# Side-chain changes in a minibinder against a DUF3006 protein

The target was a DUF3006 domain-containing protein from *Candidatus* Termiticorpusculum sp.

Target sequence: MIIVDRIENGIAVCEIDGVMSDIPLSKISTGVCEGDVLIDLSNEGTFYTVDTAKTEQRRAEITKRFEHLKAKNKK

Starting binder sequence: SILREIEREFRSPYGRLLRAPSGREFVSILVPIAGDRYSLYVVNEKGEIGKVAEIPRNMSHKDKLRLAREAFDRLFPNQ

This is the structural model for those sequences.
């Protein structure tokens, strides 16, 4: 799974199966932001797009984790 | 430490261990909210949570870090 950690200097710094790697923004669909999950649409590492379903799944997971953190801190 | 545990729980890009201008360590957390935005929080070494702002998801990485660092010392003075 390819996850955008941050975008800087025309590069998306991504976590790919736990390893950090750089993908030039020129190879990614317009509008990509940190937190997006990418698909290698070319299967050759030449063009990526956003996996909307997995992106939303991860957003939901983070929201659940934060609610759990808040509950711990009220104790 | 609690800060490292929190950073691991949220994973990149949602949790980041940072250092405030005061020199104190803290964790920033991005929490997705409606309207394709995030709520930005900071957590101190005692595990106390402070809300910084609601930000657009396309705010630059640099601006998010600046916002969190500037807010931490204000939200947790003399910590």
């Amino acid at each position: 799974m390819i996850i955008v950690d941050r975008i800087e200097n025309g590069i998306a710094v991504c976590e790919i199966d736990g390893v950090m790697s750089d993908i030039p923004l020129s190879k990614i669909s317009t509008g990509v932001c940190e937190g997006d999950v990418l698909i290698d649409l070319s299967n050759e590492g030449t063009f990526y797009t956003v996996d909307t379903a997995k992106t939303e799944q991860r957003r939901a997971e983070i929201t659940k984790r934060f609610e759990h953190l808040k509950a711990k801190n009220k104790k | 430490s609690i800060l490292r545990e929190i950073e691991r729980e949220f994973r990149s890009p949602y949790g980041r261990l940072l250092r405030a201008p005061s020199g104190r360590e803290f964790v920033s957390i991005l929490v997705p909210i409606a309207g394709d935005r995030y709520s930005l929080y900071v957590v101190n070494e005692k595990g106390e949570i402070g809300k910084v702002a609601e930000i657009p998801r396309n705010m630059s990485h640099k601006d998010k870090l600046r916002l969190a660092r500037e807010a931490f010392d204000r939200l947790f003075p003399n910590q």

Every structure and every shift in binding described here came from prediction, not from measurement.

## Trial 1: p.Glu9Trp and p.Pro13Arg

With p.Glu9Trp and p.Pro13Arg, the binder ranked lower than its parent, the starting design. In the first helix, Trp9 reached target His68 but lost the backbone hydrogen bond to Arg65. In the following loop, Arg13 kept proline's contacts with target Asp5 and Glu34, but not Gly35. Either loss may have mattered.

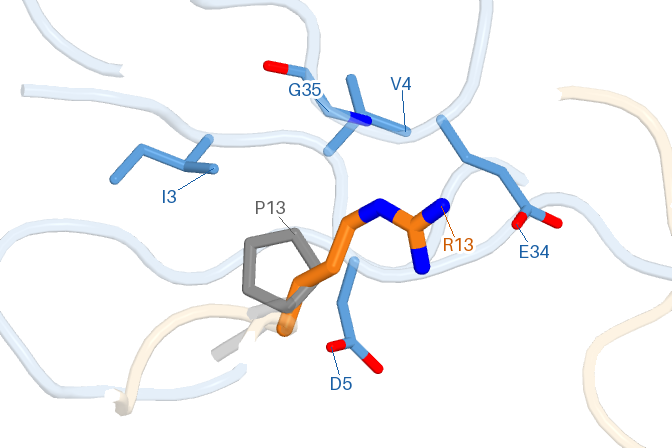
The p.Pro13Arg change near Asp5, Glu34 and Gly35, with the old side chain gray, the new one orange and target residues blue. Only one of the repeated predictions is pictured each time, with dashes for its possible hydrogen bonds; the description keeps to bonds found in a majority of the models.

## Trial 2: p.Arg11Asp and p.Arg57Leu

The loop changes p.Arg11Asp and p.Arg57Leu were predicted to be neutral and were not kept. Arg11 had paired with target Glu15 while sitting near the positive Arg58; aspartate paired with Arg58 instead. Leu57 still touched target Cys33 but gave up the salt bridge to Asp36, perhaps offsetting any relief from repulsion.

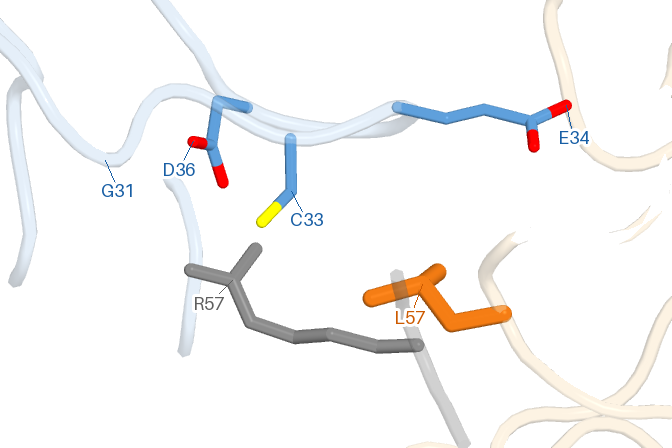
The p.Arg57Leu change beside target Cys33, Glu34 and Asp36.

## Trial 3: p.Ser12Pro

On its own, p.Ser12Pro ranked level with the parent, which stayed in place. The loop serine had hydrogen-bonded to target Asp5, whereas proline, lacking a hydroxyl, only grazed Asp5 and Glu15. That bond appeared dispensable.

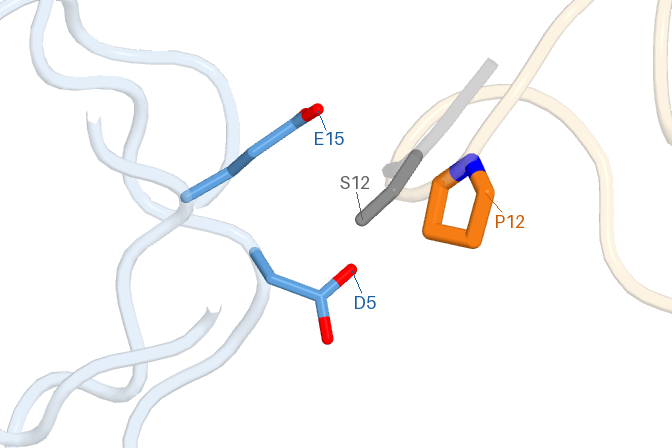
The p.Ser12Pro change with target Asp5 and Glu15.

## Trial 4: p.Arg11Met and p.Gly35Pro

After p.Arg11Met and p.Gly35Pro, the modelled interface improved, and this design became the parent. Met11 gave up the salt bridge to target Glu15 and lay against Arg58, Ile62 and Arg65, where an uncharged chain plausibly suited the positive surroundings.

In another loop, Pro35 hardly met target Arg59, but nearby binder residues Pro32 and Ala34 gained backbone hydrogen bonds to target Thr63 and Arg59, respectively. Proline may have stiffened this stretch, though neither change was tested alone.

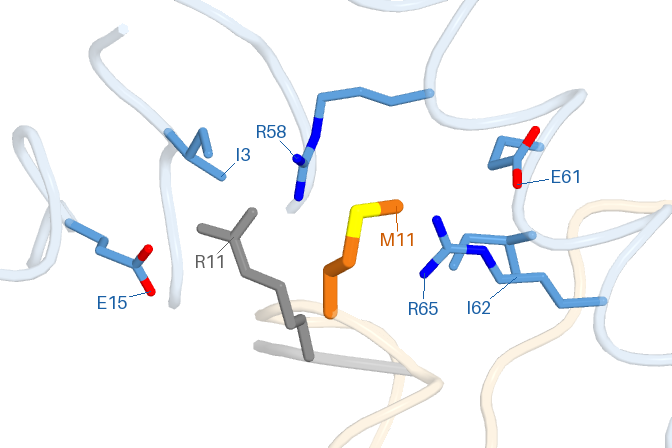
The p.Arg11Met change among target Glu15, Arg58, Ile62 and Arg65.

## Trial 5: p.Ile29Trp

The second-strand change p.Ile29Trp was predicted to be deleterious. Tryptophan kept isoleucine's contact with target Phe66 and added Leu69. Despite some gains elsewhere, binder Phe10 lost target Arg65 and Leu69, and binder Pro32 lost its bond to target Thr63. The larger ring may have crowded an already filled patch.

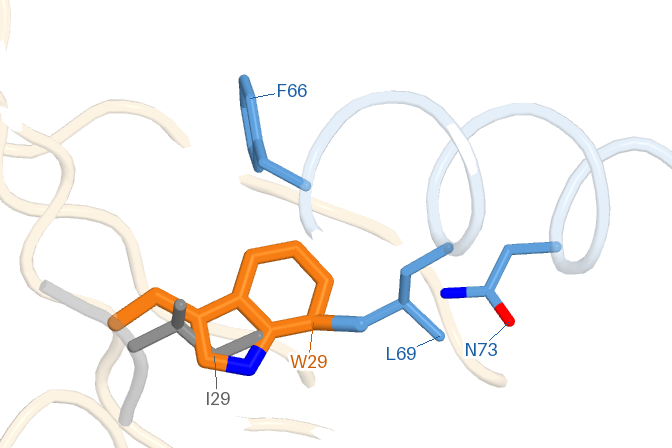
The p.Ile29Trp change facing target Phe66, Leu69 and Asn73.

## Trial 6: p.Ser12Pro and p.Pro13Gly

Together, p.Ser12Pro and p.Pro13Gly were predicted to be beneficial, and both were carried forward. Pro12 nestled against target Ile3, Asp5, Glu15 and Arg58, keeping a backbone bond to Arg58. Serine's hydrogen bond to target Asp5 disappeared, but Gly13 made a backbone bond there in place of the old proline's packing. Binder Met11 gained a backbone bond to target Arg58, and binder Tyr14 bonded to the backbone of target Gly35, although Pro32 lost its bond to target Thr63.

Since p.Ser12Pro alone had been neutral in an earlier parent, glycine's flexibility may have let the loop settle, possibly helped by Met11.

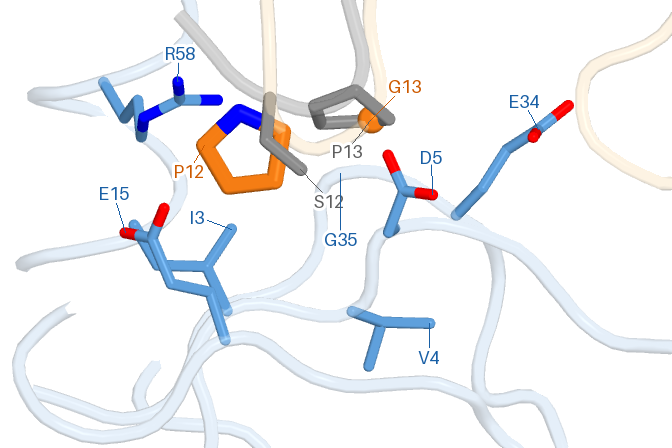
The p.Ser12Pro and p.Pro13Gly changes near target Ile3, Asp5, Glu15, Gly35 and Arg58.

## Trial 7: p.Tyr14Val

The loop variant p.Tyr14Val ranked lower than the new parent. Tyrosine had spanned target Gly35, Arg58 and Ile62 while hydrogen-bonding to the Gly35 backbone. Valine retained only Ile62, suggesting that this site called for a longer reach.

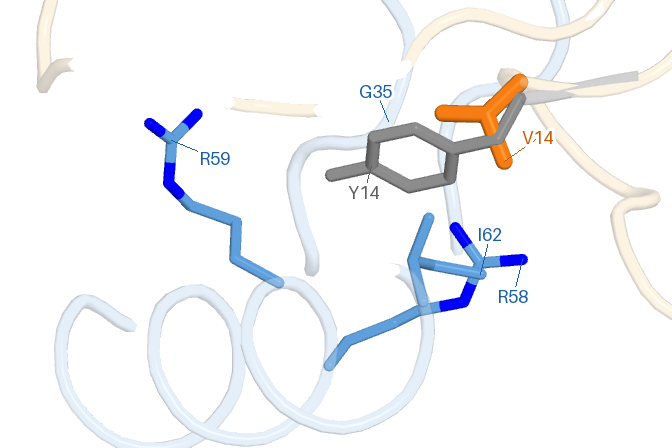
The p.Tyr14Val change between target Gly35, Arg58 and Ile62.

## Trial 8: p.Phe10Tyr and p.Tyr38Phe

The pair p.Phe10Tyr and p.Tyr38Phe was predicted to be tolerated, without displacing the parent. In the first helix, Tyr10 added hydrogen bonds to the backbone of target Arg65 and Phe66 but lost Leu69. On the third strand, Phe38 lacked the hydroxyl that had bonded to the backbone of target Glu34. Gains and losses may have balanced.

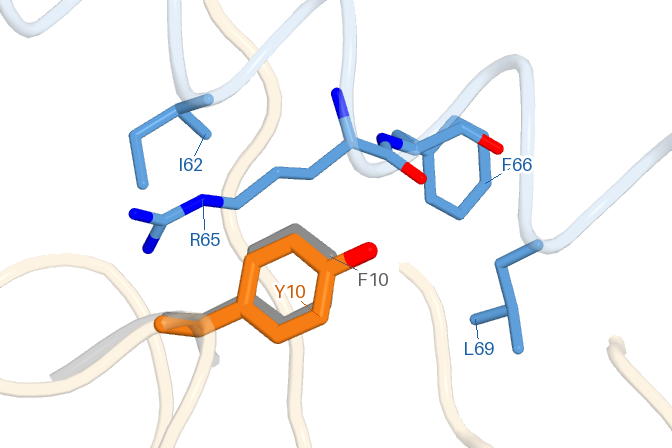
The p.Phe10Tyr change against target Ile62, Arg65, Phe66 and Leu69.

## Trial 9: p.Val31Pro and p.Ile49Val

Introducing p.Val31Pro and p.Ile49Val left the ranking about the same, so the parent stood. Both strand positions remained nonpolar and stayed against target Phe66. The shorter Val49 also held target Leu69 but no longer reached Lys70, apparently at little cost.

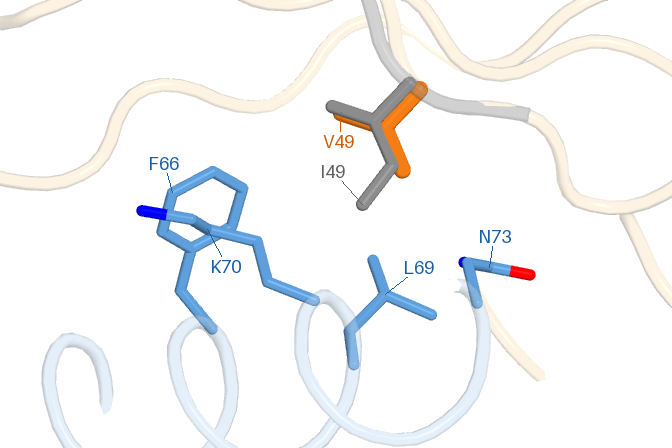
The p.Ile49Val change beside target Phe66, Leu69 and Lys70.

## Trial 10: p.Gly13Tyr and p.Arg57Lys

The combination of p.Gly13Tyr and p.Arg57Lys was predicted to be neutral and was set aside. Tyr13 preserved the backbone bond to target Asp5 and added packing against Asp5, Glu34 and Gly35, so that bond did not require glycine. Meanwhile, Lys57 lost the salt bridge to target Asp36, and binder Tyr14, Arg16 and Tyr38 lost hydrogen bonds to the target backbone.

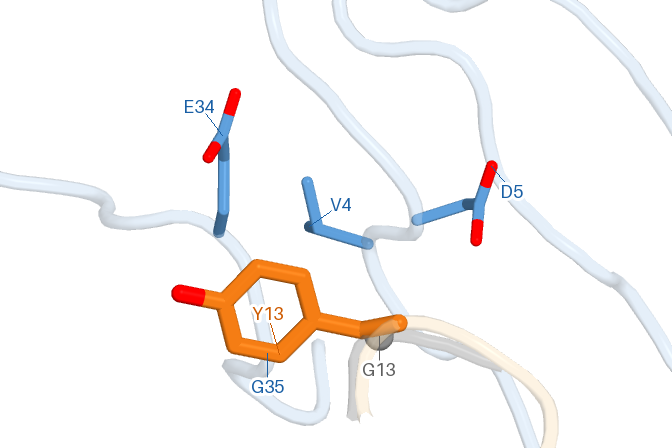
The p.Gly13Tyr change near target Asp5, Glu34 and Gly35.

## Trial 11: p.Pro12Arg and p.Tyr41Gly

With p.Pro12Arg and p.Tyr41Gly, the modelled interface deteriorated sharply. Arg12 formed salt bridges to target Asp5 and Glu15, but its neighbours Met11 and Gly13 lost their backbone bonds to the target. Gly41 removed a ring from against target Phe66 and may also have loosened the third strand, since glycine generally suits sheets poorly. Either change could have been responsible.

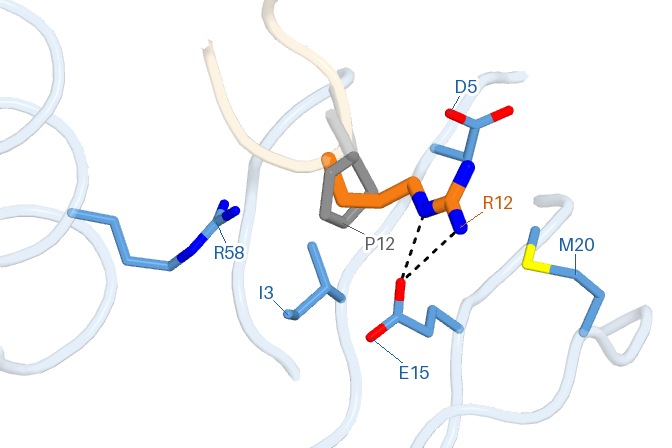
The p.Pro12Arg change among target Ile3, Asp5, Glu15, Met20 and Arg58.

## Trial 12: p.Tyr14Asn and p.Lys64Tyr

Pairing p.Tyr14Asn with p.Lys64Tyr was predicted to be damaging. Asn14 hydrogen-bonded to target Arg58 and touched Ile62 but, like valine, fell short of Gly35. In the second helix, Tyr64 replaced a salt bridge to target Glu34 with a hydrogen bond and packing. The result fitted a preference for a large residue at binder position 14, though the lost charge could also have contributed.

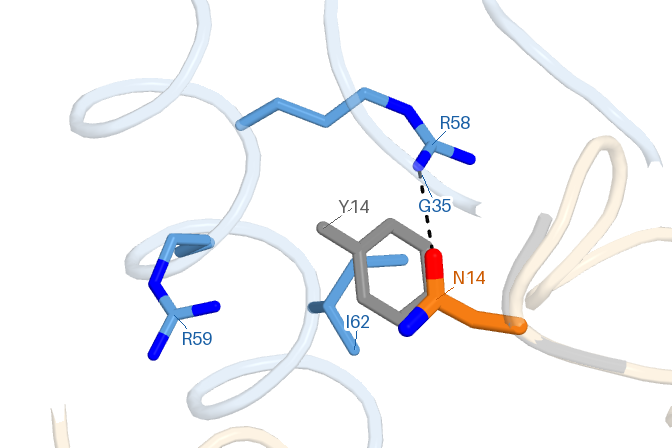
The p.Tyr14Asn change with target Gly35, Arg58 and Ile62.

## Trial 13: p.Phe10Glu and p.Arg16Met

The design carrying p.Phe10Glu and p.Arg16Met ranked far lower. It could not be placed reliably on the target, so its contacts were unknown. In the parent, Phe10 had covered target Ile62, Arg65, Phe66 and Leu69, while Arg16 on the first strand had paired with target Asp5. Putting a charge into that largely nonpolar patch was a plausible cause, though not an isolated one.

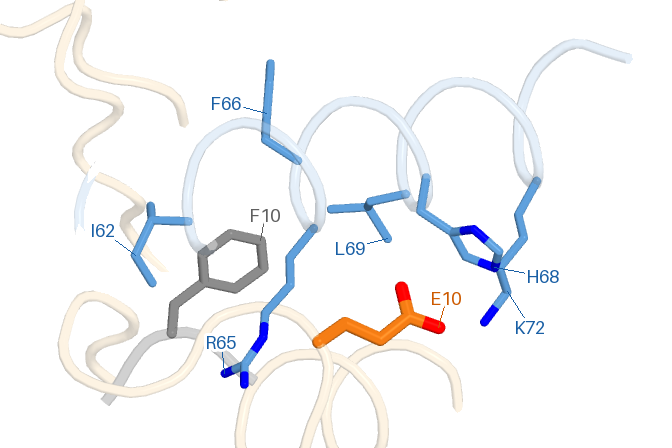
The p.Phe10Glu change near target Ile62, Arg65, Phe66 and Leu69, with the variant laid onto the parent's pose.

## Trial 14: p.Pro32Glu and p.Glu48Asp

The strand changes p.Pro32Glu and p.Glu48Asp ranked alongside the parent and were not adopted. Glu32 gained a salt bridge to target Arg59 but lost proline's contact with Ile62. Binder Ala34 and Tyr38 also lost hydrogen bonds, possibly cancelling the gain. Position 48 had no lasting target contact with either acid.

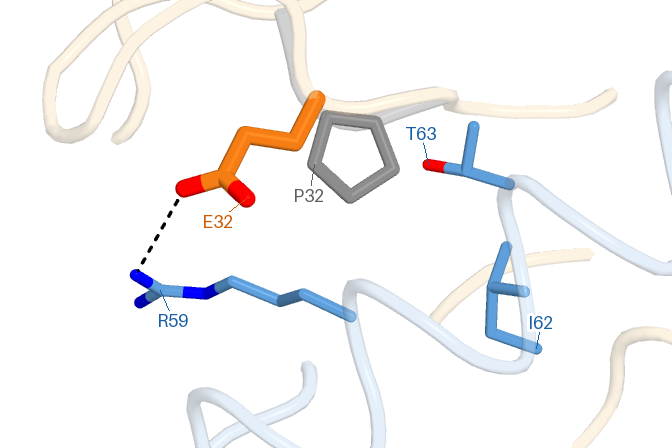
The p.Pro32Glu change beside target Arg59, Ile62 and Thr63.

## Trial 15: p.Glu9Leu

Predictions rated p.Glu9Leu neutral, and the parent remained. This helix position bonded to target Arg65 through its backbone, which leucine could do just as glutamate had.

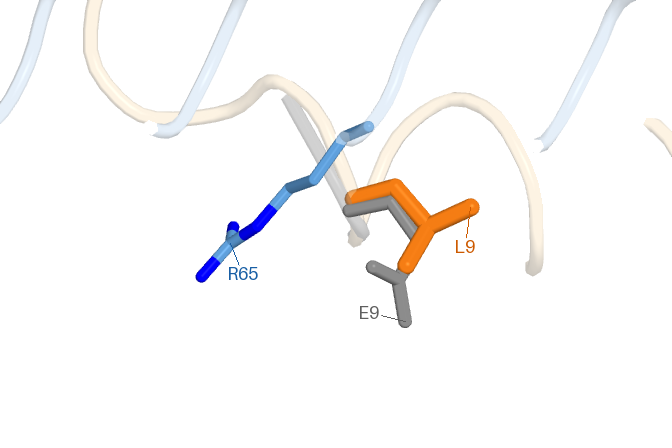
The p.Glu9Leu change next to target Arg65.

## Trial 16: p.Pro12Tyr and p.Ala34Ile

Jointly, p.Pro12Tyr and p.Ala34Ile were predicted to be tolerated, but were not retained. Tyr12 stayed against target Asp5 and Glu15 and exchanged Ile3 for Met20, while binder Tyr14 and Tyr38 lost hydrogen bonds. Positions 12 and 34 kept their backbone bonds to target Arg58 and Arg59, which may explain why bulkier side chains made little difference.

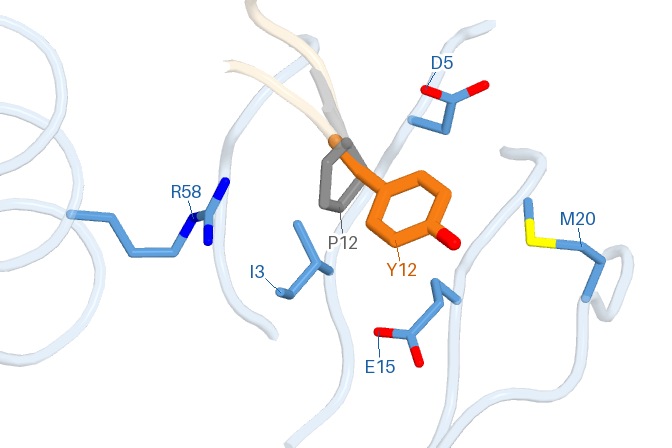
The p.Pro12Tyr change near target Asp5, Glu15, Met20 and Arg58.

## Trial 17: p.Arg16Phe and p.Tyr41Phe

After p.Arg16Phe and p.Tyr41Phe, the ranking held steady and the parent was kept. Phe16 lay against target Asp5 and Arg6, losing the salt bridge and hydrogen bond to the former but also the likely repulsion from the latter. Phe41 still met target Phe66, suggesting that the ring mattered more than the hydroxyl.

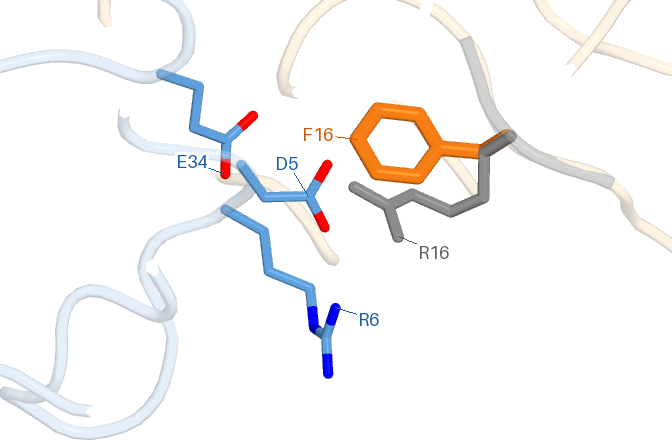
The p.Arg16Phe change with target Asp5, Arg6 and Glu34.

## Trial 18: p.Tyr38Asn

The single change p.Tyr38Asn was predicted to be advantageous and gave a new parent. Tyrosine had bonded to the backbone of target Glu34; asparagine bonded to Arg59 instead. Binder Arg37 and Pro32 gained backbone bonds to target Arg59 and Thr63, respectively, and binder Tyr14 came against Arg59. The small amide, a good acceptor for arginine, may have let the sheet sit closer to the target helix.

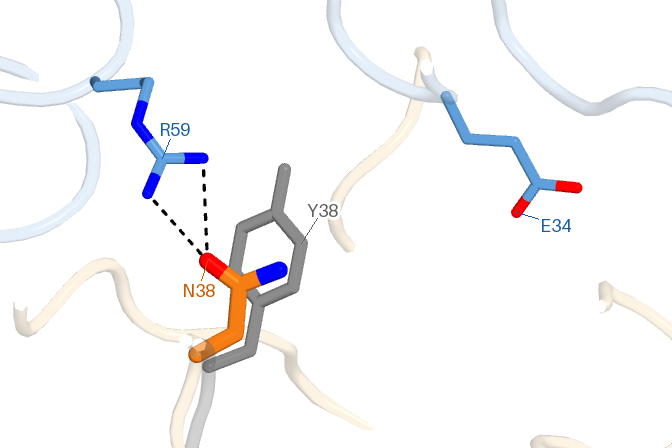
The p.Tyr38Asn change between target Glu34 and Arg59.

## Trial 19: p.Ile49Thr

On the fourth strand, p.Ile49Thr was predicted to be neutral and was not carried forward. Threonine held on to target Phe66 but lost Leu69 and Lys70. As with valine, the outer contacts seemed to add little.

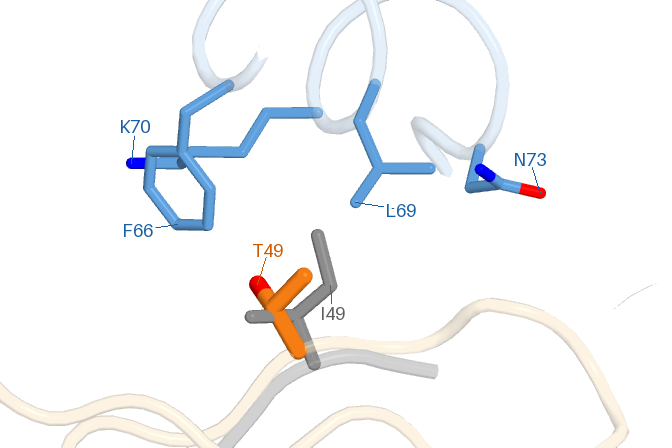
The p.Ile49Thr change facing target Phe66, Leu69 and Lys70.

## The final design

The best design came from trial 18 and combined p.Arg11Met, p.Ser12Pro, p.Pro13Gly, p.Gly35Pro and p.Tyr38Asn. It ranked far higher than the start, with a confidently predicted interface.

Final binder sequence: SILREIEREFMPGYGRLLRAPSGREFVSILVPIAPDRNSLYVVNEKGEIGKVAEIPRNMSHKDKLRLAREAFDRLFPNQ

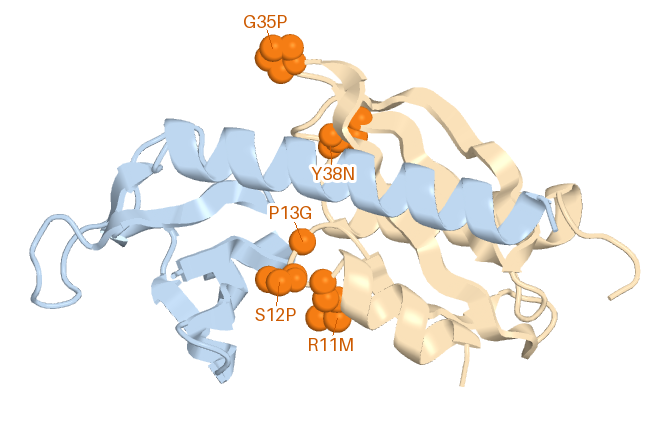
The final complex, with the target pale blue, the binder pale orange and side chains that differ from the start as orange spheres.

## What this target wants from a binder

The predictions favored nonpolar cover for the target helix at Ile62, Phe66 and Leu69, with aromatic rings at binder positions 10 and 41, isoleucine rather than tryptophan at 29, and modest side chains at 31 and 49.

Around target Asp5 and Arg58, they favored a loop able to bond through its backbone, as binder Met11, Pro12 and Gly13 did, followed by a large Tyr14 spanning target Gly35 and Ile62. Target Arg59 was best served by the small, polar Asn38 and nearby binder backbone. New salt bridges never accompanied a higher ranking.

The predictions argued against shrinking binder Tyr14 or crowding position 29. The largest setbacks came from paired changes that each removed a ring from target Phe66, so charge at binder position 10 and glycine at 41 looked best avoided, although neither was tested alone.